# Fitting a helical minibinder to a sulfur carrier protein

The target is the sulfur carrier subunit of molybdopterin synthase. Its binding site spans a face of β-strands and the surrounding loops, reaching toward the C-terminal tail.

Target sequence: MKWKLFANFAEIAGEREIEIRMDSGITIEDALEDLFDQIPKLRELVMDEQGGVLNHVQVLCNGEEMRGEKFSQLALENDDELAIIPPMSGG

Starting binder, 63 residues: ASAASRRRYERRRKTILKLLKQVRRQYERLGPGASPEVREDLEDMREFLLAMLAKVAAEEAAD

Every structure and binding outcome here comes from prediction, and none has been measured. Each mutant is made from the baseline, the best design so far, and compared with it. Target residues are always marked as such; all others belong to the binder.

## The rim and the strand face

If we introduce p.Arg29Glu + p.Lys55Arg, should we expect the binder to improve? No, expect no meaningful change, so the baseline stays. Glu29 gives up arginine's hydrogen bond to target Gly91, while Arg55 keeps lysine's links to target Asp79 and Glu81 and adds a hydrogen bond to target Asn62. Loss and gain may cancel, or both may matter little.

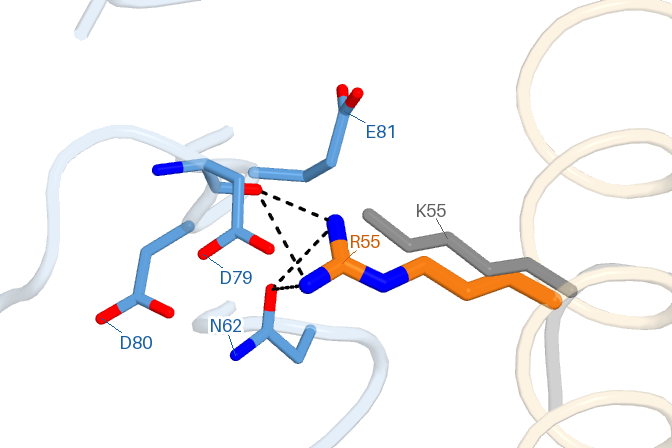
The p.Lys55Arg mutation is shown with the old side chain gray, the new one orange, and target Asn62, Asp79 and Glu81 blue. These views use one predicted model apiece and draw its polar contacts as dashes; the text follows the consensus of the predictions, so the two can differ.

Could p.Ile16Val + p.Leu19Gln + p.Asp41Leu + p.Met45Tyr weaken the interaction? Yes, it is predicted to weaken greatly. Polar Gln19 loses leucine's fit against target Leu60 and Ile85. The binder shifts, with Tyr45 taking that patch and Leu41 taking over Met45's partners. The salt bridge from Arg11 to target Glu64 breaks, suggesting a costly rearrangement.

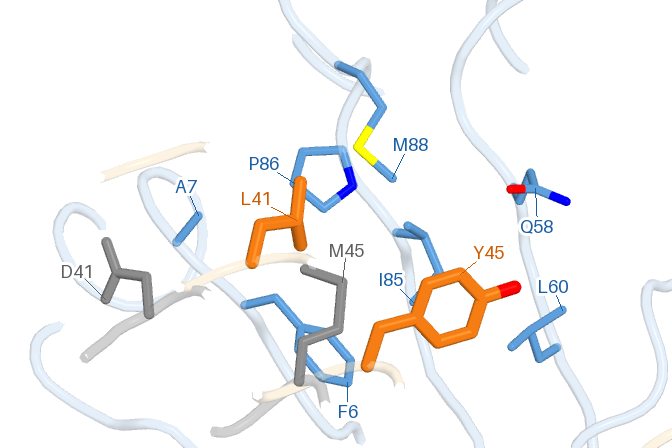
Here p.Met45Tyr + p.Asp41Leu appears with target Phe6, Leu60, Ile85 and Met88.

On a budget that covers only improvements, does p.Asp41Gln + p.Phe48Leu qualify? It doesn't; predicted binding falls sharply, and the binder has no reliable placement. In the baseline, Asp41 touches target Ala7, and Phe48 lies against target Lys4, Phe6 and Ala83. Leucine is hydrophobic but may not replace a broad, flat ring.

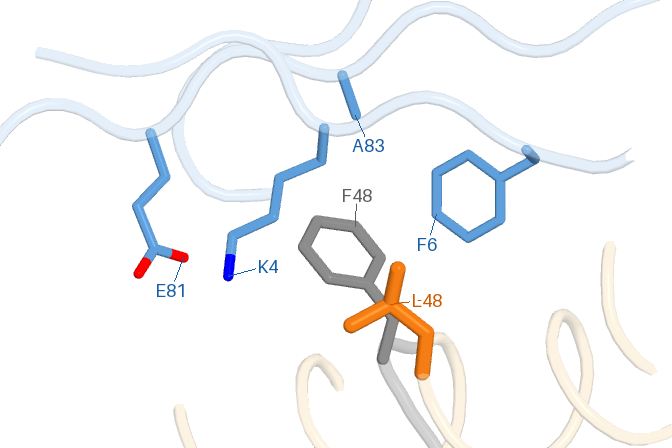
The p.Phe48Leu site is drawn with target Lys4, Phe6 and Ala83.

How would you characterise p.Arg8Met + p.Arg29Trp + p.Asp41Glu + p.Asp44Glu? Modelled binding is severely impaired. Replacing the arginines removes a salt bridge to target Glu64 and a hydrogen bond to target Gly91. Glu44 preserves the bridges to target Lys4 and Arg16, and Glu41 also pairs with that arginine, apparently without compensating.

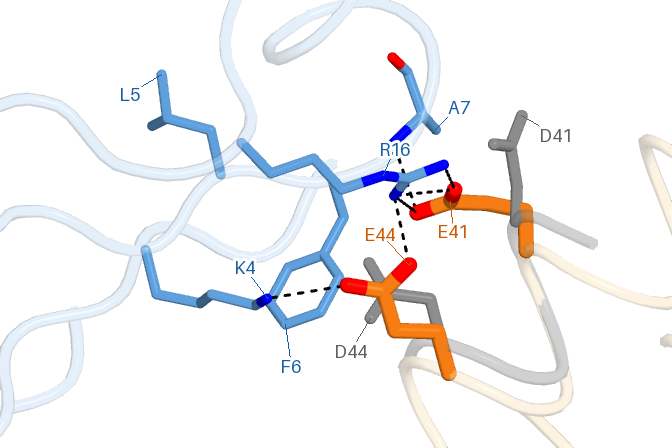
Target Lys4, Ala7 and Arg16 accompany p.Asp44Glu + p.Asp41Glu.

Should we expect p.Asp41Gly + p.Phe48Arg to help? No, expect a steep decline, with no dependable bound structure. Glycine may loosen the second helix, and arginine would replace the ring with a positive charge near target Lys4.

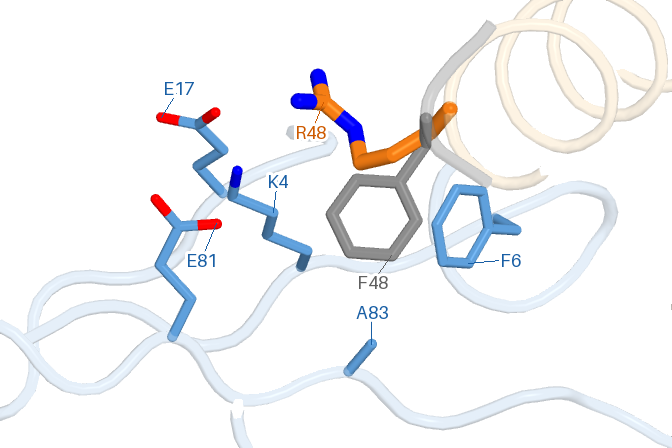
This view shows p.Phe48Arg with target Lys4, Phe6 and Glu81.

Could p.Gln26Met + p.Phe48Trp + p.Met52Glu + p.Val56Met loosen the complex? Yes, the predicted loss is large. Trp48 keeps the ring's partners and also reaches target Leu60. Glu52, however, trades methionine's packing for a negative charge beside target Glu81. Repulsion is a plausible cause, though tryptophan's bulk could contribute.

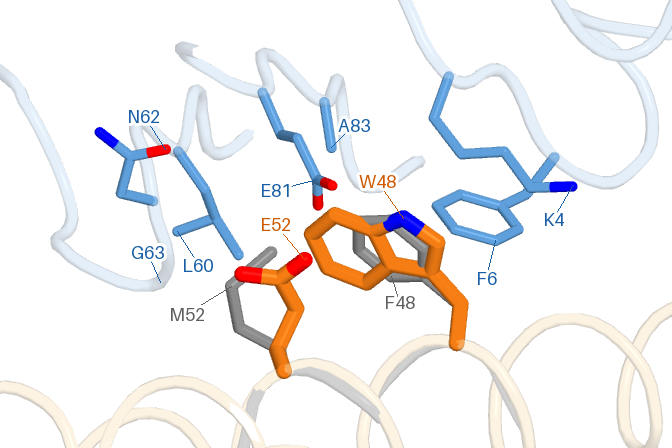
Here p.Phe48Trp + p.Met52Glu appears with target Phe6, Leu60 and Glu81.

If only better binders are worth making, does p.Leu19Gly + p.Arg29Lys + p.Asp44Leu + p.Phe48Asn qualify? It doesn't; computed binding drops steeply, and docking becomes uncertain. The mutant strips hydrophobic side chains from both helices and removes the acid facing target Lys4 and Arg16, any of which could matter.

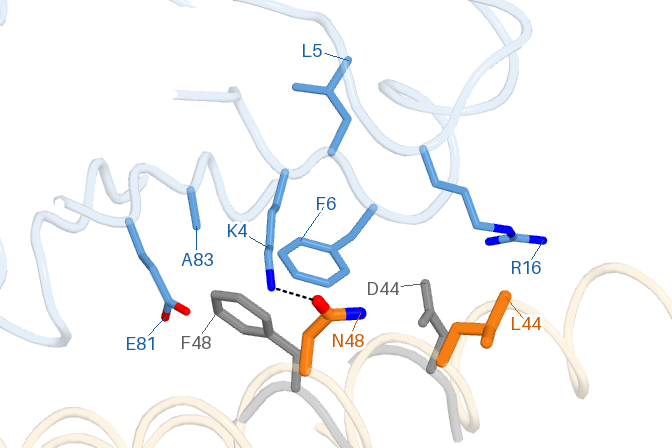
Target Lys4, Phe6 and Arg16 are drawn around p.Phe48Asn + p.Asp44Leu.

## The loops and tail around the central patch

What is the binding outcome of p.Arg8Lys + p.Arg12Tyr + p.Ile16Leu + p.Phe48Lys? Binding is predicted to be far poorer, with no trustworthy arrangement. The baseline's Arg12 hydrogen-bonds to the backbone of target Asn62, which tyrosine may not manage. The ring at 48 also disappears, so the loop-facing mutations cannot be judged separately.

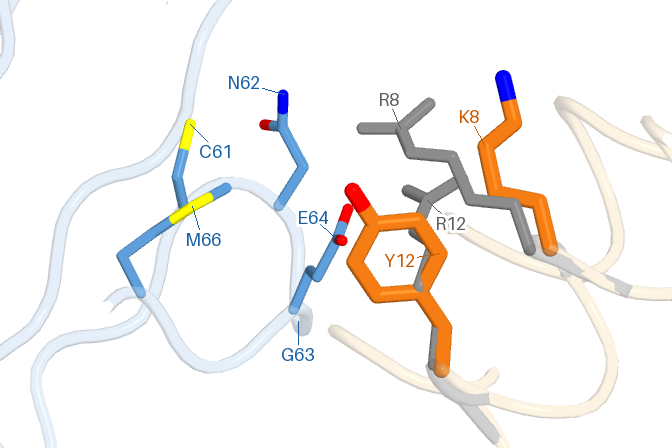
Laid onto the baseline's pose, p.Arg12Tyr + p.Arg8Lys appears with target Asn62, Gly63 and Glu64.

Would we expect an improvement from p.Arg8Phe + p.Val23Ile + p.Gln26Lys + p.Arg29Gln? No, expect a decline. Ile23 reaches target Met88 better than valine, but Lys26 largely withdraws from it. The arginines' links to target Glu64 and Gly91 vanish, as does Asp44's bridge to target Lys4, and these losses may outweigh the added packing.

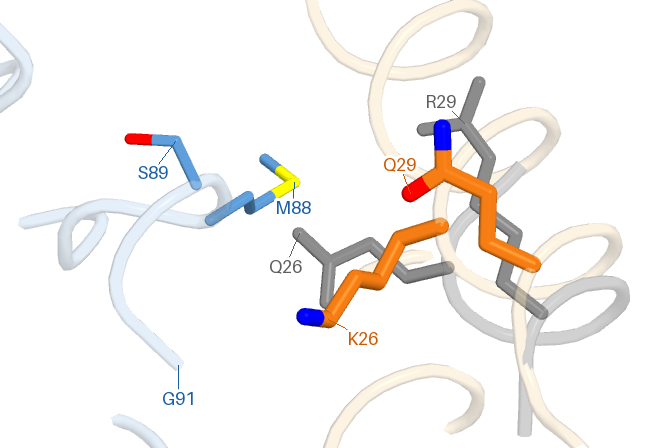
This view shows p.Gln26Lys + p.Arg29Gln with target Met88, Ser89 and Gly91.

Might p.Arg8Ala + p.Asp44Met weaken binding? Yes, weaker binding is predicted. Ala8 cannot pair with target Glu64, and Met44 merely rests against target Arg16, where aspartate bridges target Lys4 and Arg16. Lost charge pairing is the likely cost.

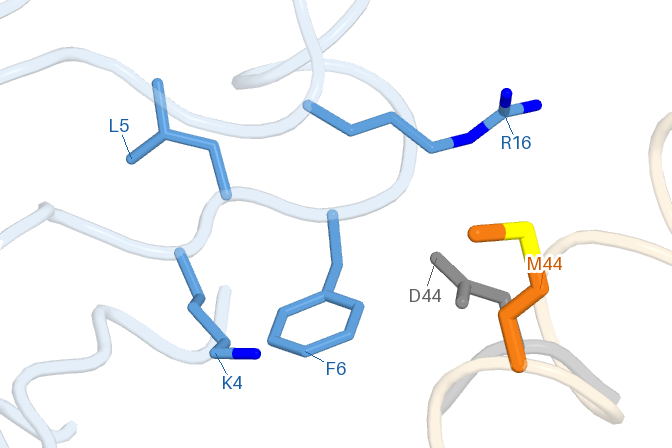
The p.Asp44Met site is drawn with target Lys4, Phe6 and Arg16.

With funds only for gains, does p.Gln26Glu + p.Arg29Asn + p.Met45Lys + p.Phe48Gln make the cut? It doesn't; predicted binding plunges, and no convincing complex forms. In the baseline, Met45 covers target Phe6, Pro86 and Met88, beside Phe48. Charged or polar replacements probably suit that greasy surface poorly.

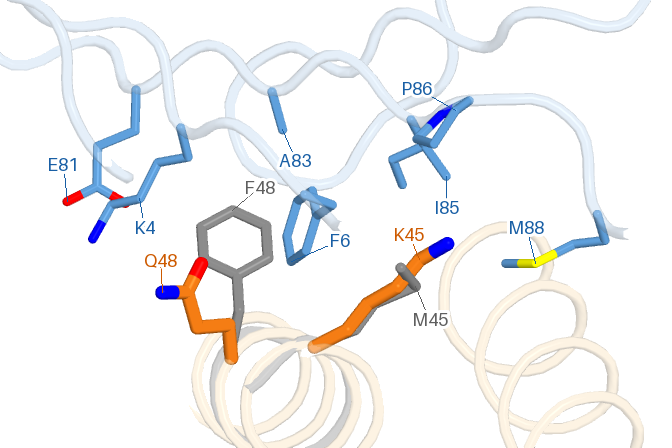
Target Phe6, Ala83, Pro86 and Met88 accompany p.Met45Lys + p.Phe48Gln.

How does p.Arg11Asn + p.Gln22Val + p.Asp41Met + p.Val56Thr fare? Modelled binding is much worse. Val22 and Met41 keep their predecessors' partners, but short, neutral Asn11 loses the salt bridge to target Glu64. Lys55's bridge to target Glu81 also goes, and a new one from Glu40 to target Arg16 seems insufficient to compensate.

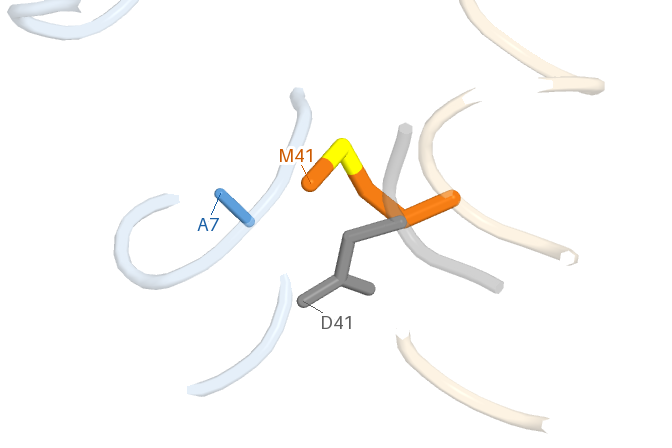
Here p.Asp41Met appears beside target Ala7.

## The second helix and its neighbours

If we introduce p.Val23Ile + p.Phe48Tyr, should the binder improve? Yes, improvement is expected, and this mutant becomes the baseline. Ile23 settles against target Met88, which valine only grazes, while Tyr48 keeps the ring against target Lys4, Phe6 and Ala83. The gain comes despite Met45 leaving target Met88 and Arg29 losing its hydrogen bond. Fuller packing at 23 may help, but Ile23 also occurs in an earlier, poorer mutant, and neither mutation is tested alone.

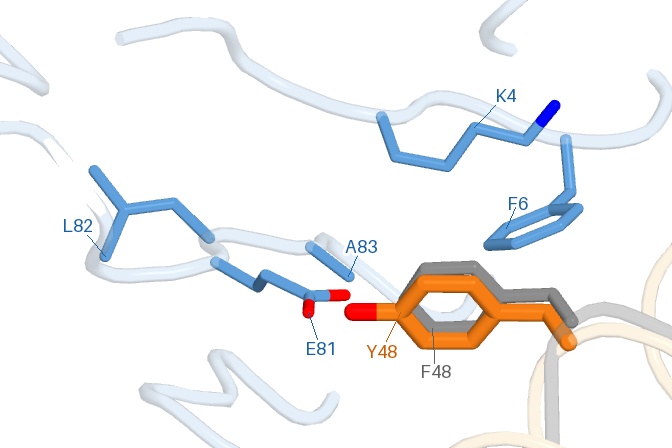
The p.Phe48Tyr site is drawn with target Lys4, Phe6 and Ala83.

Could p.Ile23Val + p.Arg29Gln + p.Asp41Phe + p.Asp44Trp weaken the interaction? Yes, a severe loss is predicted, leaving the binder's position unresolved. Besides shortening residue 23 again, the mutant replaces small acids with bulky rings. These may crowd the interface, and Trp44 cannot form salt bridges to target Lys4 and Arg16.

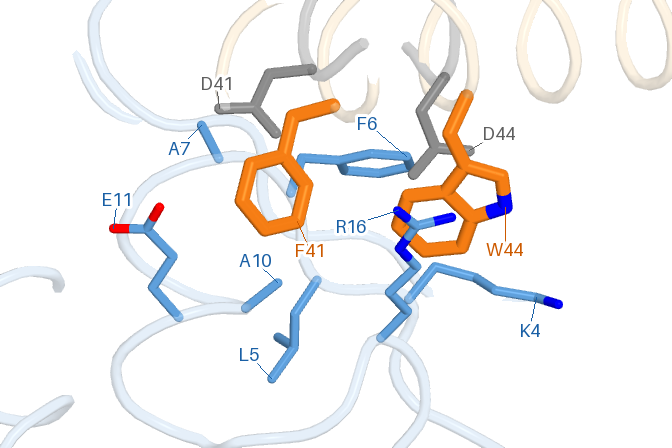
This view shows p.Asp44Trp + p.Asp41Phe with target Lys4, Ala7 and Arg16.

If we pay only for tighter binding, does p.Arg29Leu + p.Leu49Pro qualify? It doesn't; computed binding falls a long way. Arg29 and Leu49 only brush target Gly90 and Leu60, respectively, so their lost contacts explain little. Proline lacks the backbone hydrogen-bond donor a helix needs and probably distorts the second helix.

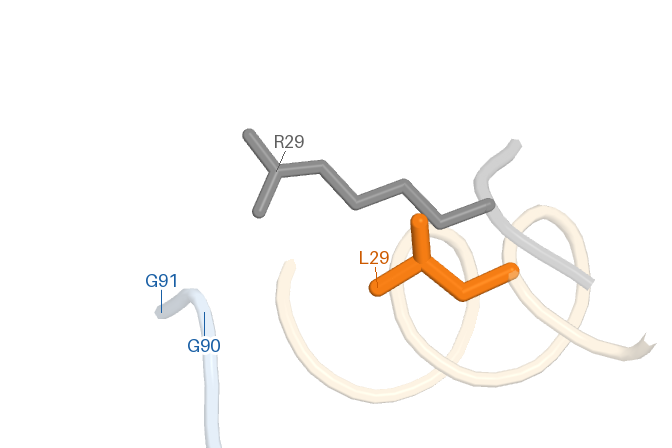
Target Gly90 and Gly91 accompany p.Arg29Leu.

## Both helices across the site

How would you characterise p.Thr15Ser + p.Gln22Arg + p.Glu37Gln + p.Lys55Arg? Predicted binding improves, and all these mutations join the baseline. Where threonine makes only glancing contact, Ser15 hydrogen-bonds to the backbone of target Glu65. Arg22 adds a hydrogen bond to target Gln58 while staying against target Met88. Gln37 removes a negative charge near target Glu11, and Arg55 adds packing to the salt bridge with target Glu81. Together these may outweigh losses such as Arg8's bridge to target Glu64, but none earns the credit alone.

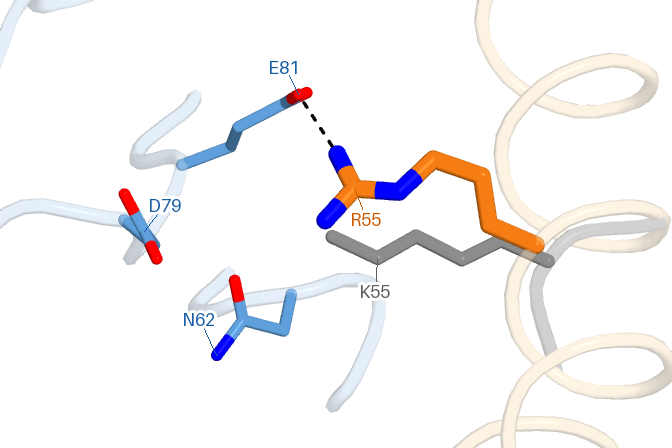
Here p.Lys55Arg appears with target Asn62, Asp79 and Glu81.

Should we expect p.Arg8Phe + p.Leu19Ile + p.Gln37Glu + p.Tyr48Phe to improve the binder? No, expect a large decline. Ile19 keeps target Gln58 and Leu60 but loses target Ile85, perhaps because it branches closer to the backbone. Phe48 retains tyrosine's partners, and Phe8 and Glu37 give up only faint contacts, so the size of the drop is not fully explained.

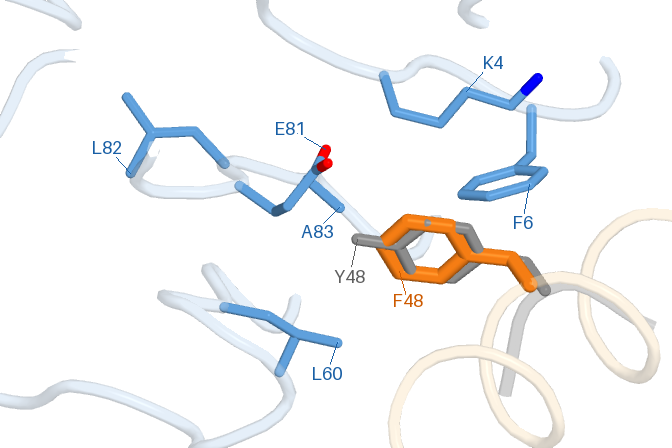
The p.Tyr48Phe site is drawn with target Lys4, Phe6 and Ala83.

## The whole interface

The best design overall carries p.Thr15Ser + p.Gln22Arg + p.Val23Ile + p.Glu37Gln + p.Phe48Tyr + p.Lys55Arg. It is predicted to bind better than the starting binder, with a confidently modelled interface.

Final sequence: ASAASRRRYERRRKSILKLLKRIRRQYERLGPGASPQVREDLEDMREYLLAMLARVAAEEAAD

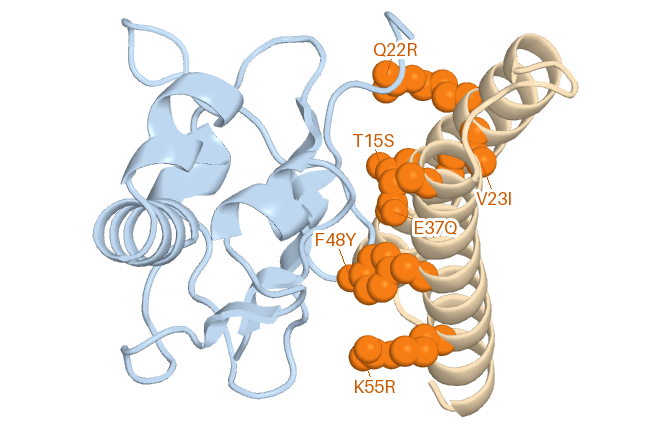
The final complex shows the target in pale blue and the binder in pale orange, with side chains that differ from the start as orange spheres.

Because the mutations come in groups, preferences at single positions are inferences. The predictions favor a hydrophobic centre: leucine at 19 against target Leu60 and Ile85, isoleucine at 23 against target Met88, and methionine at 45 with an aromatic ring at 48 over target Phe6. Tyrosine fills position 48 in the best design, and every mutant without a ring there loses its reliable placement.

Around that centre, they favor complementary polar groups: Arg11 facing target Glu64, Asp44 facing target Arg16, and a positive residue at 55 facing target Glu81. Arg12, Ser15 and Arg22 supply hydrogen bonds, while neutral residues at 37 and 52 suit the nearby target acids. They disfavor charged or small polar residues in the centre, hydrophobic replacements for Asp44, and glycine or proline within the helices.